The target was the bacterial carbon storage regulator, a small RNA-binding protein that controls translation. The site approached by the binder, an antibody Fv, comprised the target's N-terminus and several of its strands, with helix and loop residues alongside.

Target sequence: MGFLTVTRREGETIRLTIDPGVDTEKLLALLLRDGITIHMHRGQRDGHIRVGIEAPKQIQISRAELVED

Starting design: VH: EVQLVQSGAEVKKPGSSVKVSCKASGGTLSGSIISWVRQAPGQGLEWMGGIDVDFGVTNYAQKFQGRVTITADESTSTAYMELSSLRSEDTAVYYCARQNNKIDEPDTISWGQGTLVTVSS VL: NFMLTQPHSVSESPGKTVTISCTRSSGSIDSDYVYWYQQRPGSAPTTVIYRDTNRQSGVPDRFSGSIDSSSNSASLTISGLKTEDEADYYCQSHEGTLLNVVFGGGTKLTVL

Co-folded model of the target and the binder:
């Protein structure tokens, strides 16, 4: 399992992707065991949201500006 | 690079409590998990518990559940560990460790220098 | 709950290579990242390897981490052993969340 923290504003997107080369059976087993948990908390600055994502380590987590919305 | 500076050594009597601080220097605790790990003389590393600073979520090892409290103060960049009902077997060096979880930063782990807590009559 | 088992001690001569194992008792070693720490006598631990295979900044490239799914283990390999490598080494992983930490028992490396 991995955990990443990112700050977002309303309307901004976080993208979760899977690299083509991953072992799909191992990834499915981890998803069945742990799932994906998303934590959200109001950030210290107005209009900011802290997002924490717990997911299998094979899942890439990125800001949407690196990928088309 | 974030450095962790812990409070000084303490001598405590059985039945009392101790509160150890861990202050981040050269950065903040935001986006971090702070773990507390102790080491009795001649022994290995023993995880006590941790806190996800941004979300205030804590988890404690079963052995310490009910005796340990871990907190963080983002305004002072300081985490704390309080252990109550001290016994002689709680004599150990207590470490804090910080794991950075921010998406655009290296996933690095820093260790504090350690705090010796001696519990004696 | 799982355990991480390390040998109590290992020894090897300067210039040689040593491998320290870290075997997971239940569940897959691939499920959760493995970390490696070095602790010299009288000092705080320092991080050698994070996320299975990555060296922390300032760690010489003669230190490497690896995962072996078939034996359900992680390994720390130290090549070109130096006397300064004499220390205790700990592996560490997680169970389901980063707020549930498991340490190996530690391995004392002696450089003869």
């Amino acid at each position: 399992m991995g955990f990443l923290t990112v700050t977002r504003r309303e309307g901004e997107t976080i993208r979760l992707t899977i690299d083509p080369g991953v072992d799909t059976e191992k990834l499915l087993a981890l998803l069945l065991r742990d799932g994906i948990t998303i934590h959200m908390h109001r950030g210290q600055r107005d209009g900011h949201i802290r997002v924490g994502i717990e997911a299998p380590k094979q899942i890439q987590i990125s800001r949407a500006e690196l990928v088309e919305d | 690079e974030v450095q962790l500076v812990q409070s000084g050594a303490e001598v405590k009597k059985p039945g009392s409590s101790v509160k150890v601080s861990c202050k981040a220097s050269g950065g903040t605790l935001s986006g971090s998990i702070i773990s507390w790990v102790r080491q009795a003389p001649g022994q290995g590393l023993e995880w006590m518990g941790g806190i996800d600073v941004d979300f205030g979520v804590t988890n404690y090892a079963q052995k310490f559940q009910g005796r340990v409290t871990i907190t963080a103060d983002e305004s002072t960049s300081t985490a704390y560990m309080e252990l109550s009902s001290l016994r002689s077997e709680d004599t150990a060096v207590y470490y804090c460790a910080r794991q950075n979880n921010k998406i655009d930063e290296p996933d690095t782990i820093s260790w504090g220098q350690g705090t010796l807590v001696t519990v004696s009559s | 709950n799982f355990m991480l088992t390390q040998p109590h001690s290992v020894s090897e001569s300067p210039g040689k290579t040593v491998t320290i194992s870290c075997t997971r008792s239940s569940g897959s070693i691939d499920s959760d990242y493995v970390y490696w720490y070095q602790q010299r006598p009288g000092s705080a631990p320092t991080t050698v390897i994070y996320r299975d295979t990555n060296r922390q900044s300032g760690v010489p490239d003669r230190f490497s981490g690896s995962i072996d799914s078939s034996s359900n283990s992680a390994s720390l390999t130290i090549s070109g052993l130096k006397t300064e490598d004499e220390a205790d080494y700990y592996c560490q992983s997680h169970e389901g969340t980063l707020l549930n930490v498991v340490f190996g028992g530690g391995t004392k490396l002696t450089v003869l």

Residues are numbered sequentially along each chain; those marked VH or VL belong to the binder, and all others to the target. In the starting design, VH CDR-H2 lay against Phe3, His39 and Arg50, while CDR-H3 paired with the backbone of Thr5. The VL loops reached Met1 and the charged residues Lys26, Arg33, Glu54 and Lys57. Every structure and binding outcome described here was predicted by computation, and none was measured.

## Variant 1: VL Asp30→Gly

In CDR-L1, VL Asp30 formed a salt bridge with Lys26 and a backbone hydrogen bond with Lys57. It was changed to glycine, and the outcome was a large decline in predicted binding relative to the starting design. The variant could not be placed reliably on the target, so its contacts offered no explanation. Glycine may have made the loop too flexible to hold its binding shape.

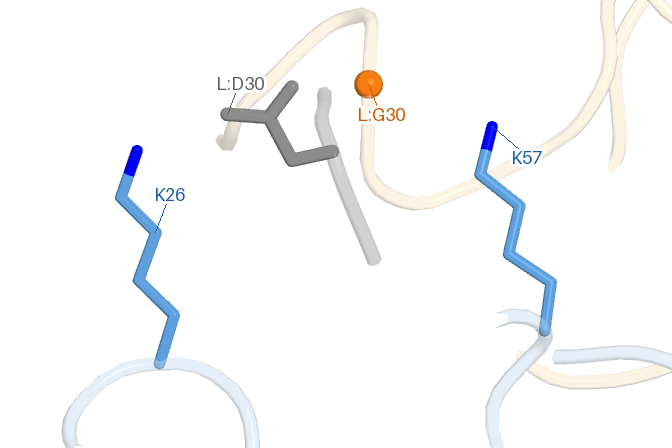
VL Asp30→Gly beside Lys26 and Lys57, with the old side chain in gray, the new residue in orange and the target's residues in blue. Each close-up shows one of several predicted models, with close polar atoms joined by dashes; only those that persist from model to model count as bonds in the text.

## Variant 2: VL Leu98→Val

VL Leu98, in CDR-L3, rested against Phe3. With valine in its place, predicted affinity improved over the starting design, and the edit was carried forward. Valine kept the Phe3 contact and added a backbone hydrogen bond to Glu54. The shorter, β-branched side chain may have let the loop settle closer to the target.

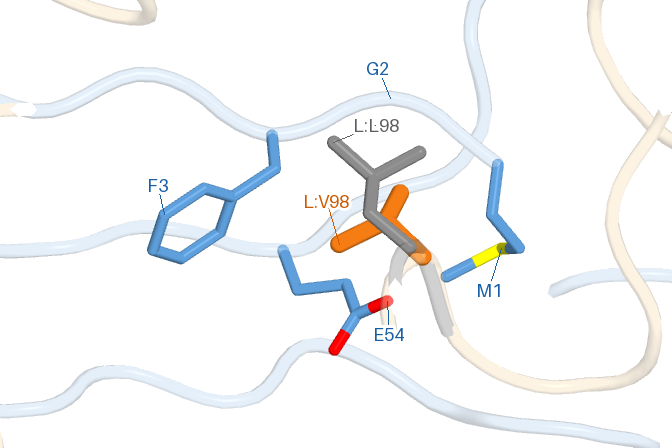
VL Leu98→Val with Met1, Gly2, Phe3 and Glu54.

## Variant 3: VL Tyr33→Asp

The ring of VL Tyr33, in CDR-L1, lay against Lys57. Replacing it with aspartate greatly weakened predicted binding compared with the best design so far, and no dependable bound arrangement emerged. Although aspartate complements lysine in charge, it was perhaps too short to replace the surface that tyrosine had supplied.

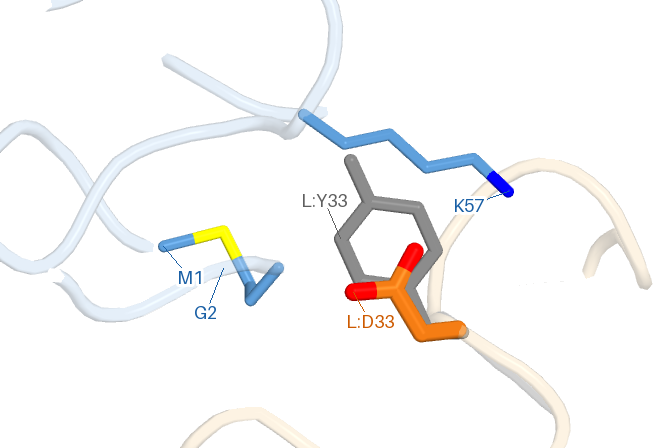
VL Tyr33→Asp with Met1, Gly2 and Lys57.

## Variant 4: VH Asp54→Ala

VH Asp54, in CDR-H2, pressed against Arg50 and formed a salt bridge with it. With alanine there, the binder was predicted to rank far below the best design so far. Its position on the target became uncertain. Loss of the charge pair was a plausible cause, since a methyl group offers arginine neither an opposite charge nor a hydrogen-bond acceptor.

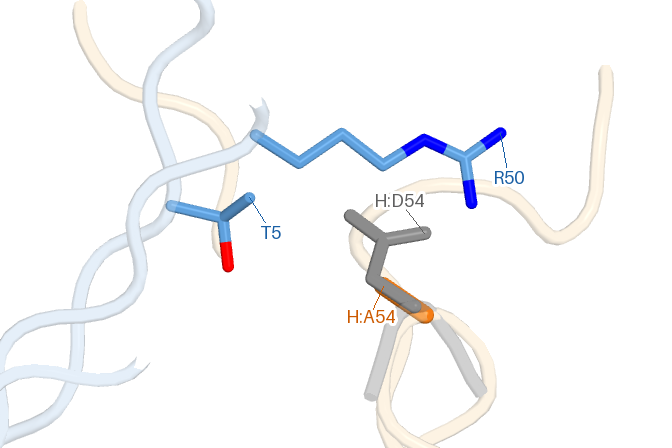
VH Asp54→Ala with Thr5 and Arg50.

## Variant 5: VL Thr97→Ser

In CDR-L3, VL Thr97 was hydrogen-bonded to Glu54. By the model's reckoning, the serine variant was about as good a binder as the best design so far, and it was not adopted. Serine only grazed Glu54, which suggested that the threonine's hydrogen bond contributed little.

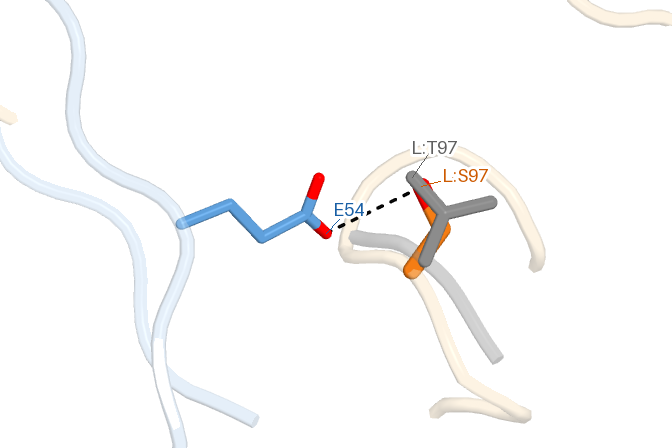
VL Thr97→Ser beside Glu54.

## Variant 6: VH Asp107→Gln

VH Asp107, in CDR-H3, had no consistent contact with the target. It was changed to glutamine, and the outcome was a large improvement in predicted binding, making this the best design so far. Glutamine reached Leu4, and elsewhere VL Ser69 gained a hydrogen bond to Lys26. A longer, neutral side chain probably suited the hydrophobic leucine better than a carboxylate, which is costly to withdraw from water.

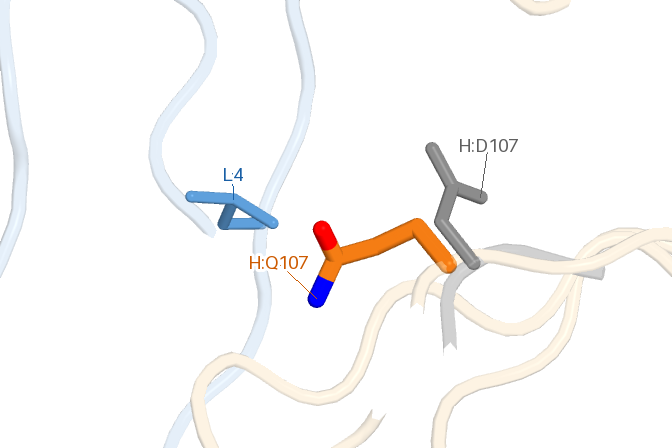
VH Asp107→Gln beside Leu4.

## Variant 7: VH Asp52→Leu and VH Lys102→Asp

VH Asp52, in CDR-H2, lay against Phe3, while VH Lys102, in CDR-H3, only brushed Thr5. With leucine and aspartate in their respective places, predicted affinity improved over the best design so far, and both edits were carried forward.

VH Leu52 contacted His39 as well as Phe3, whereas VH Asp102 remained marginal. VH Ile33 also came against Phe3, and VH Asn101 gained hydrogen bonds to Thr5 and the Phe3 backbone. Lys26 lost its packing with VL Asp30 and its bond to VL Ser69. A more hydrophobic setting for Phe3 was a plausible reason for the gain, but neither edit was tested alone.

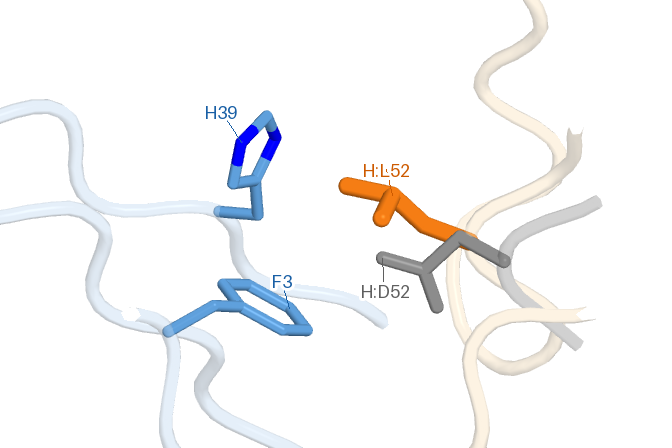
VH Asp52→Leu with Phe3 and His39.

## Variant 8: VL Asp30→His

VL Asp30 still made its salt bridge with Lys26 and its backbone hydrogen bond with Lys57. Substituting histidine had essentially no effect on predicted binding, and aspartate was kept. The salt bridge disappeared while the backbone bond survived, implying that the charge pair was dispensable in this design. The contrast with glycine could reflect either backbone flexibility or the edits adopted since.

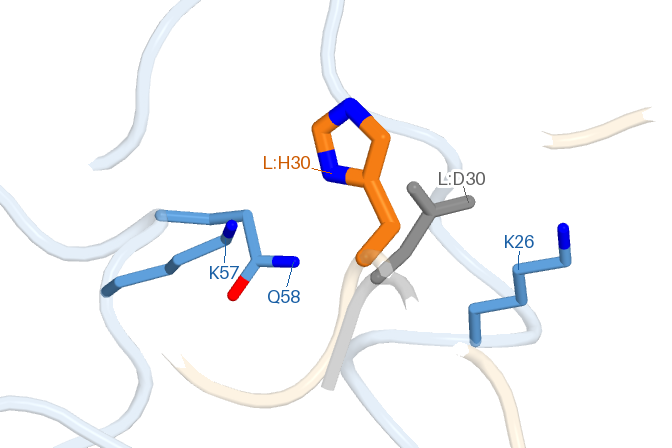
VL Asp30→His with Lys26, Lys57 and Gln58.

## Variant 9: VL Asp32→Ser

VL Asp32, in CDR-L1, was hydrogen-bonded to the backbone of Met1. With serine there, the binder was expected to rank alongside the best design so far, which remained in place. Serine preserved the bond, and VL Asp30 gained a backbone hydrogen bond to Gln58. A small, neutral polar group therefore seemed sufficient.

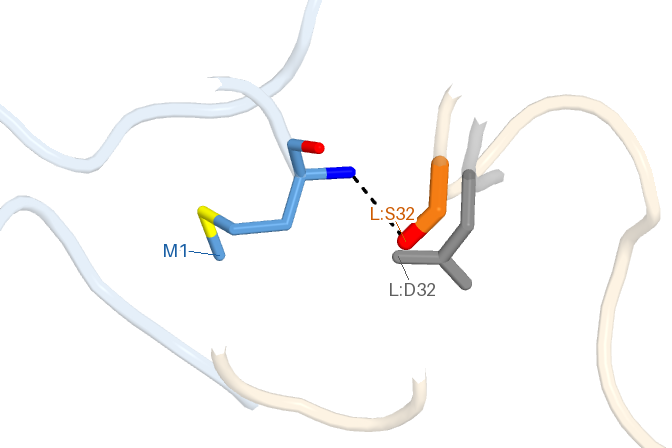
VL Asp32→Ser beside Met1.

## Variant 10: VH Leu52→Val and VL Tyr33→Asp

VH Leu52 contacted Phe3 and His39, and VL Tyr33 lay against Gly2 and Lys57. As modelled, the variant with valine and aspartate at these positions was a far weaker binder than the best design so far.

VH Val52 kept Phe3 but lost His39; VL Asp33 lost Gly2 but stayed against Lys57 and formed a salt bridge with it. VH Ile33 and VH Asn101 no longer packed against Phe3, and contacts around Thr5 were rearranged. The new charge pair evidently did not offset the losses. Variant 3 made the VL edit a likely contributor, but the share of the VH edit remained unknown.

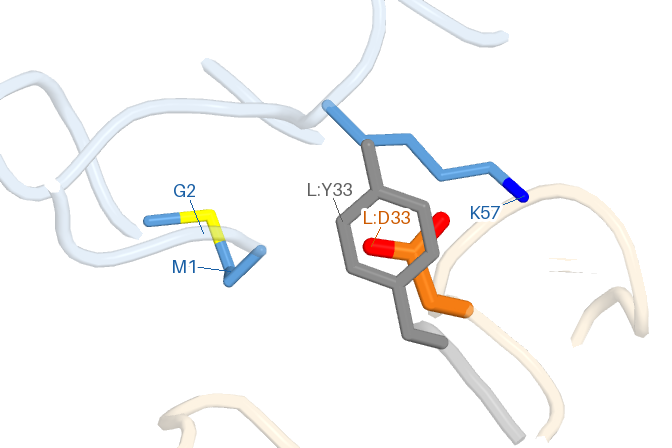
VL Tyr33→Asp with Met1, Gly2 and Lys57.

## Variant 11: VL Asp52→Tyr

In CDR-L2, VL Asp52 formed a salt bridge with Lys57. It was changed to tyrosine, with no appreciable change in predicted binding, and the edit was set aside. Tyrosine rested against the lysine, so packing may have compensated for the lost charge pair, or that pair may have mattered little.

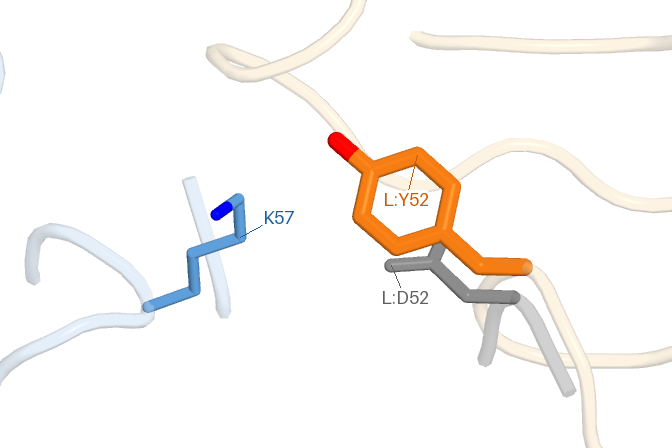
VL Asp52→Tyr beside Lys57.

## Variant 12: VH Ile33→Val

VH Ile33, in CDR-H1, was among the residues surrounding Phe3. After shortening to valine, predicted affinity stayed near that of the best design so far, which retained isoleucine. Valine still touched Phe3, although VL Val98 no longer packed against Glu54. The extra carbon of isoleucine appeared unnecessary for contact with the ring.

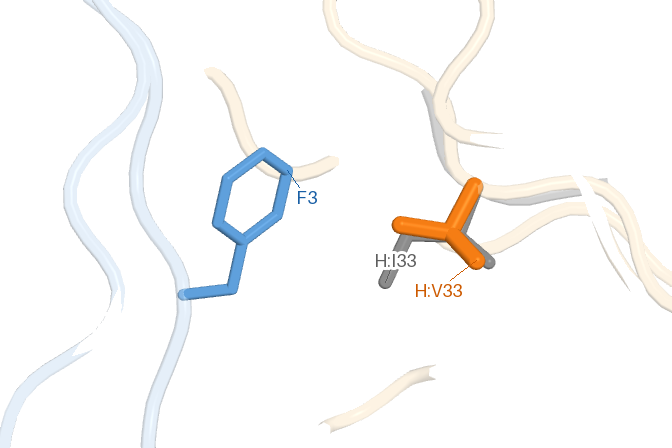
VH Ile33→Val beside Phe3.

## Variant 13: VL Gly96→Val and VL Thr97→Ser

In CDR-L3, VL Gly96 lightly touched Met1 and Asp34, and VL Thr97 was hydrogen-bonded to Glu54. Introducing valine and serine together left predicted binding about the same, and neither was kept.

Valine only skimmed Met1, Arg33 and Asp34, and serine again lost the Glu54 bond. VL His94 gained packing against Met1, but VL Asp32 approached the like-charged Asp34 and VL Val98 lost its packing with Glu54. These shifts may have been minor or may have offset one another.

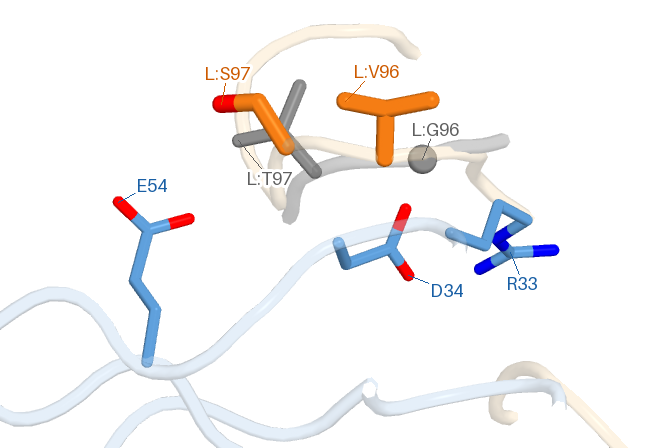
VL Gly96→Val and VL Thr97→Ser with Arg33, Asp34 and Glu54.

## Variant 14: VL Asp30→Lys

This edit reversed the charge of VL Asp30, the salt-bridge partner of Lys26. With lysine, the binder was predicted to rank level with the best design so far, which went unchanged. As with histidine, the salt bridge was lost and the backbone hydrogen bond to Lys57 persisted. This strengthened the inference that backbone geometry mattered more here than charge.

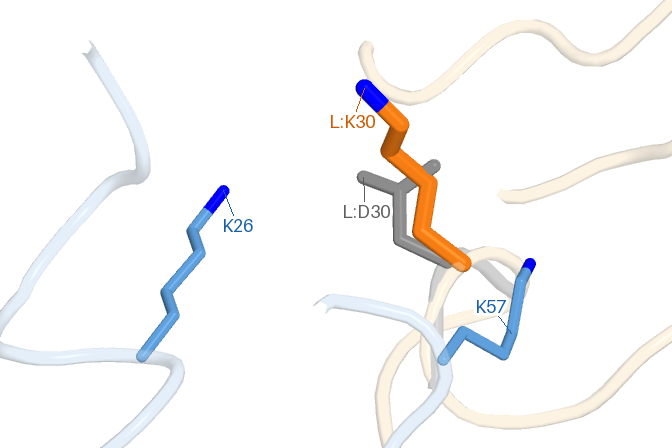
VL Asp30→Lys with Lys26 and Lys57.

## Variant 15: VH Ser30→Thr and VL Gly96→Ser

VH Ser30, in CDR-H1, made only glancing contact with Arg50, as VL Gly96 did with Met1 and Asp34. By the model's estimate, the doubly edited variant bound about as well as the best design so far, and it was not carried forward. VH Thr30 settled against Arg50 and VL Ser96 hydrogen-bonded to Asp34, while VL Val98 lost its packing with Glu54. The added contacts brought no evident benefit, perhaps because they merely replaced interactions with water.

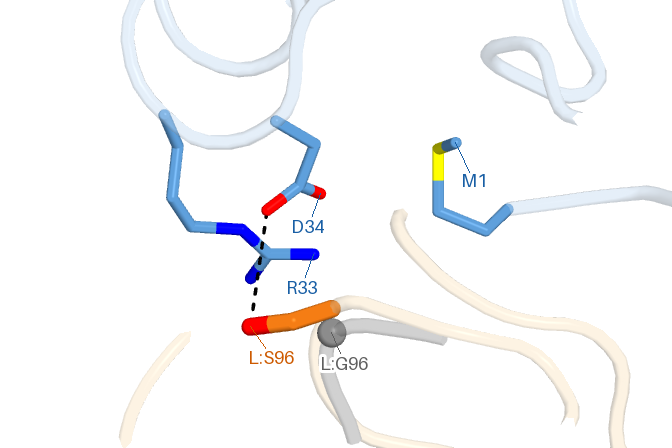
VL Gly96→Ser with Met1, Arg33 and Asp34.

## Variant 16: VH Asp104→Ser

VH Asp104, in CDR-H3, formed a salt bridge with Arg63. It was changed to serine, and the predicted outcome was essentially unchanged binding, so aspartate stayed. Serine scarcely reached Arg63, which instead met VH Ile103, and VH Asn101 lost a hydrogen bond to Thr5. This salt bridge appeared replaceable, possibly with help from the new packing.

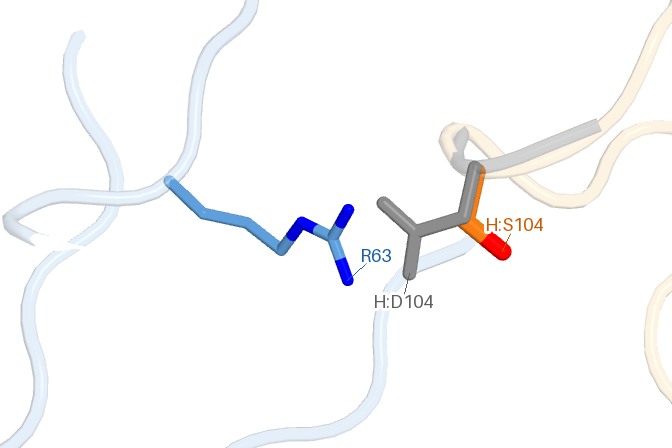
VH Asp104→Ser beside Arg63.

## Variant 17: VL Gly96→Tyr

Here a bulky aromatic residue replaced VL Gly96, which had only brushed Met1 and Asp34. The edit had little effect on predicted binding and was not adopted. Tyrosine lay against Arg33, VL His94 gained a hydrogen bond to the Met1 backbone, and VL Val98 lost its packing with Glu54. Together with the valine and serine variants, this suggested a position with spare room but little to gain from filling it.

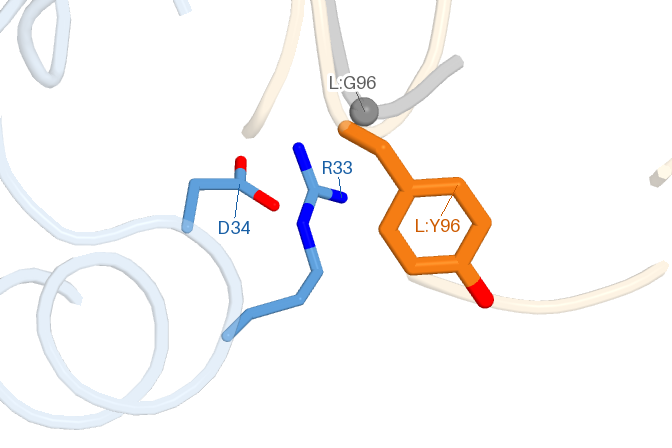
VL Gly96→Tyr with Arg33 and Asp34.

## Variant 18: VL Tyr33→Glu

VL Tyr33, lying against Gly2 and Lys57, was replaced by glutamate. With this edit, the binder was expected to rank alongside the best design so far, which kept its tyrosine. Glutamate made contact with Met1 and Lys57. Neither negative charge nor loss of the ring therefore seemed enough to explain the aspartate results, and glutamate's extra methylene may have supplied the necessary reach. The comparison was imperfect, because the aspartate variants also differed elsewhere.

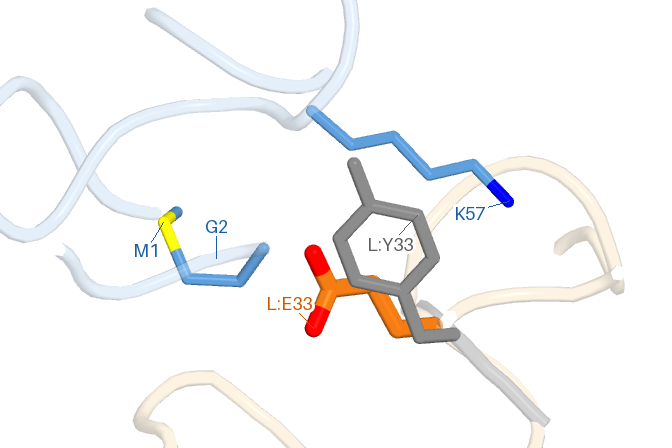
VL Tyr33→Glu with Met1, Gly2 and Lys57.

## The final design and the target's preferences

The best design overall was variant 7, which combined VL Leu98→Val, VH Asp107→Gln, VH Asp52→Leu and VH Lys102→Asp. It was predicted to bind far better than the starting design, and its interface was modelled with confidence.

Final design: VH: EVQLVQSGAEVKKPGSSVKVSCKASGGTLSGSIISWVRQAPGQGLEWMGGILVDFGVTNYAQKFQGRVTITADESTSTAYMELSSLRSEDTAVYYCARQNNDIDEPQTISWGQGTLVTVSS VL: NFMLTQPHSVSESPGKTVTISCTRSSGSIDSDYVYWYQQRPGSAPTTVIYRDTNRQSGVPDRFSGSIDSSSNSASLTISGLKTEDEADYYCQSHEGTVLNVVFGGGTKLTVL

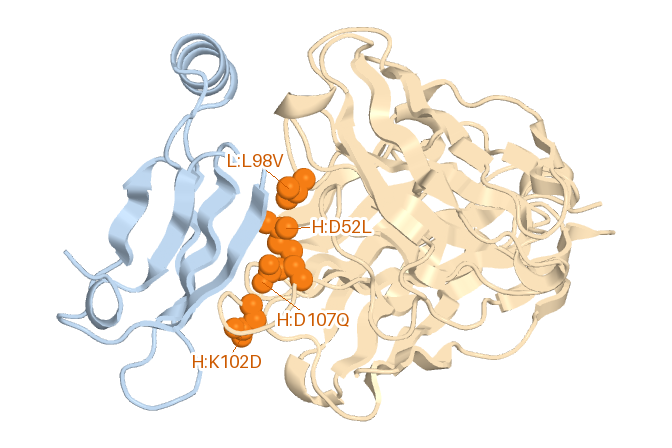
The final complex, with the target in pale blue, the binder in pale orange and the side chains that differ from the start as orange spheres.

The predictions favored a binder that gripped the target's N-terminal strand through both backbone pairing and hydrophobic packing. VH Asn101 and VH Ile103 paired with the backbone of Thr5, while VH Ile33, VH Leu52, VH Phe55 and VL Val98 surrounded Phe3. VH Phe55 also covered His39 to His41 and Arg50 to Gly52, although its importance, like that of the backbone pairing, was inferred from structure alone. The individually supported preferences were neutral glutamine over aspartate at VH 107, facing Leu4, and valine over leucine at VL 98. Leucine at VH 52 was supported only together with aspartate at VH 102.

Around this core, the predictions favored an acidic residue at VH 54, opposite Arg50, and a side chain at VL 33 with the reach of tyrosine or glutamate, spanning Lys57 and the N-terminus. The salt bridges from VL 30, VL 52 and VH 104 could each be given up, and VL 32, VL 96 and VL 97 tolerated the substitutions tried. The choices to avoid were alanine at VH 54, aspartate at VL 33 and, at least in the starting design, glycine at VL 30.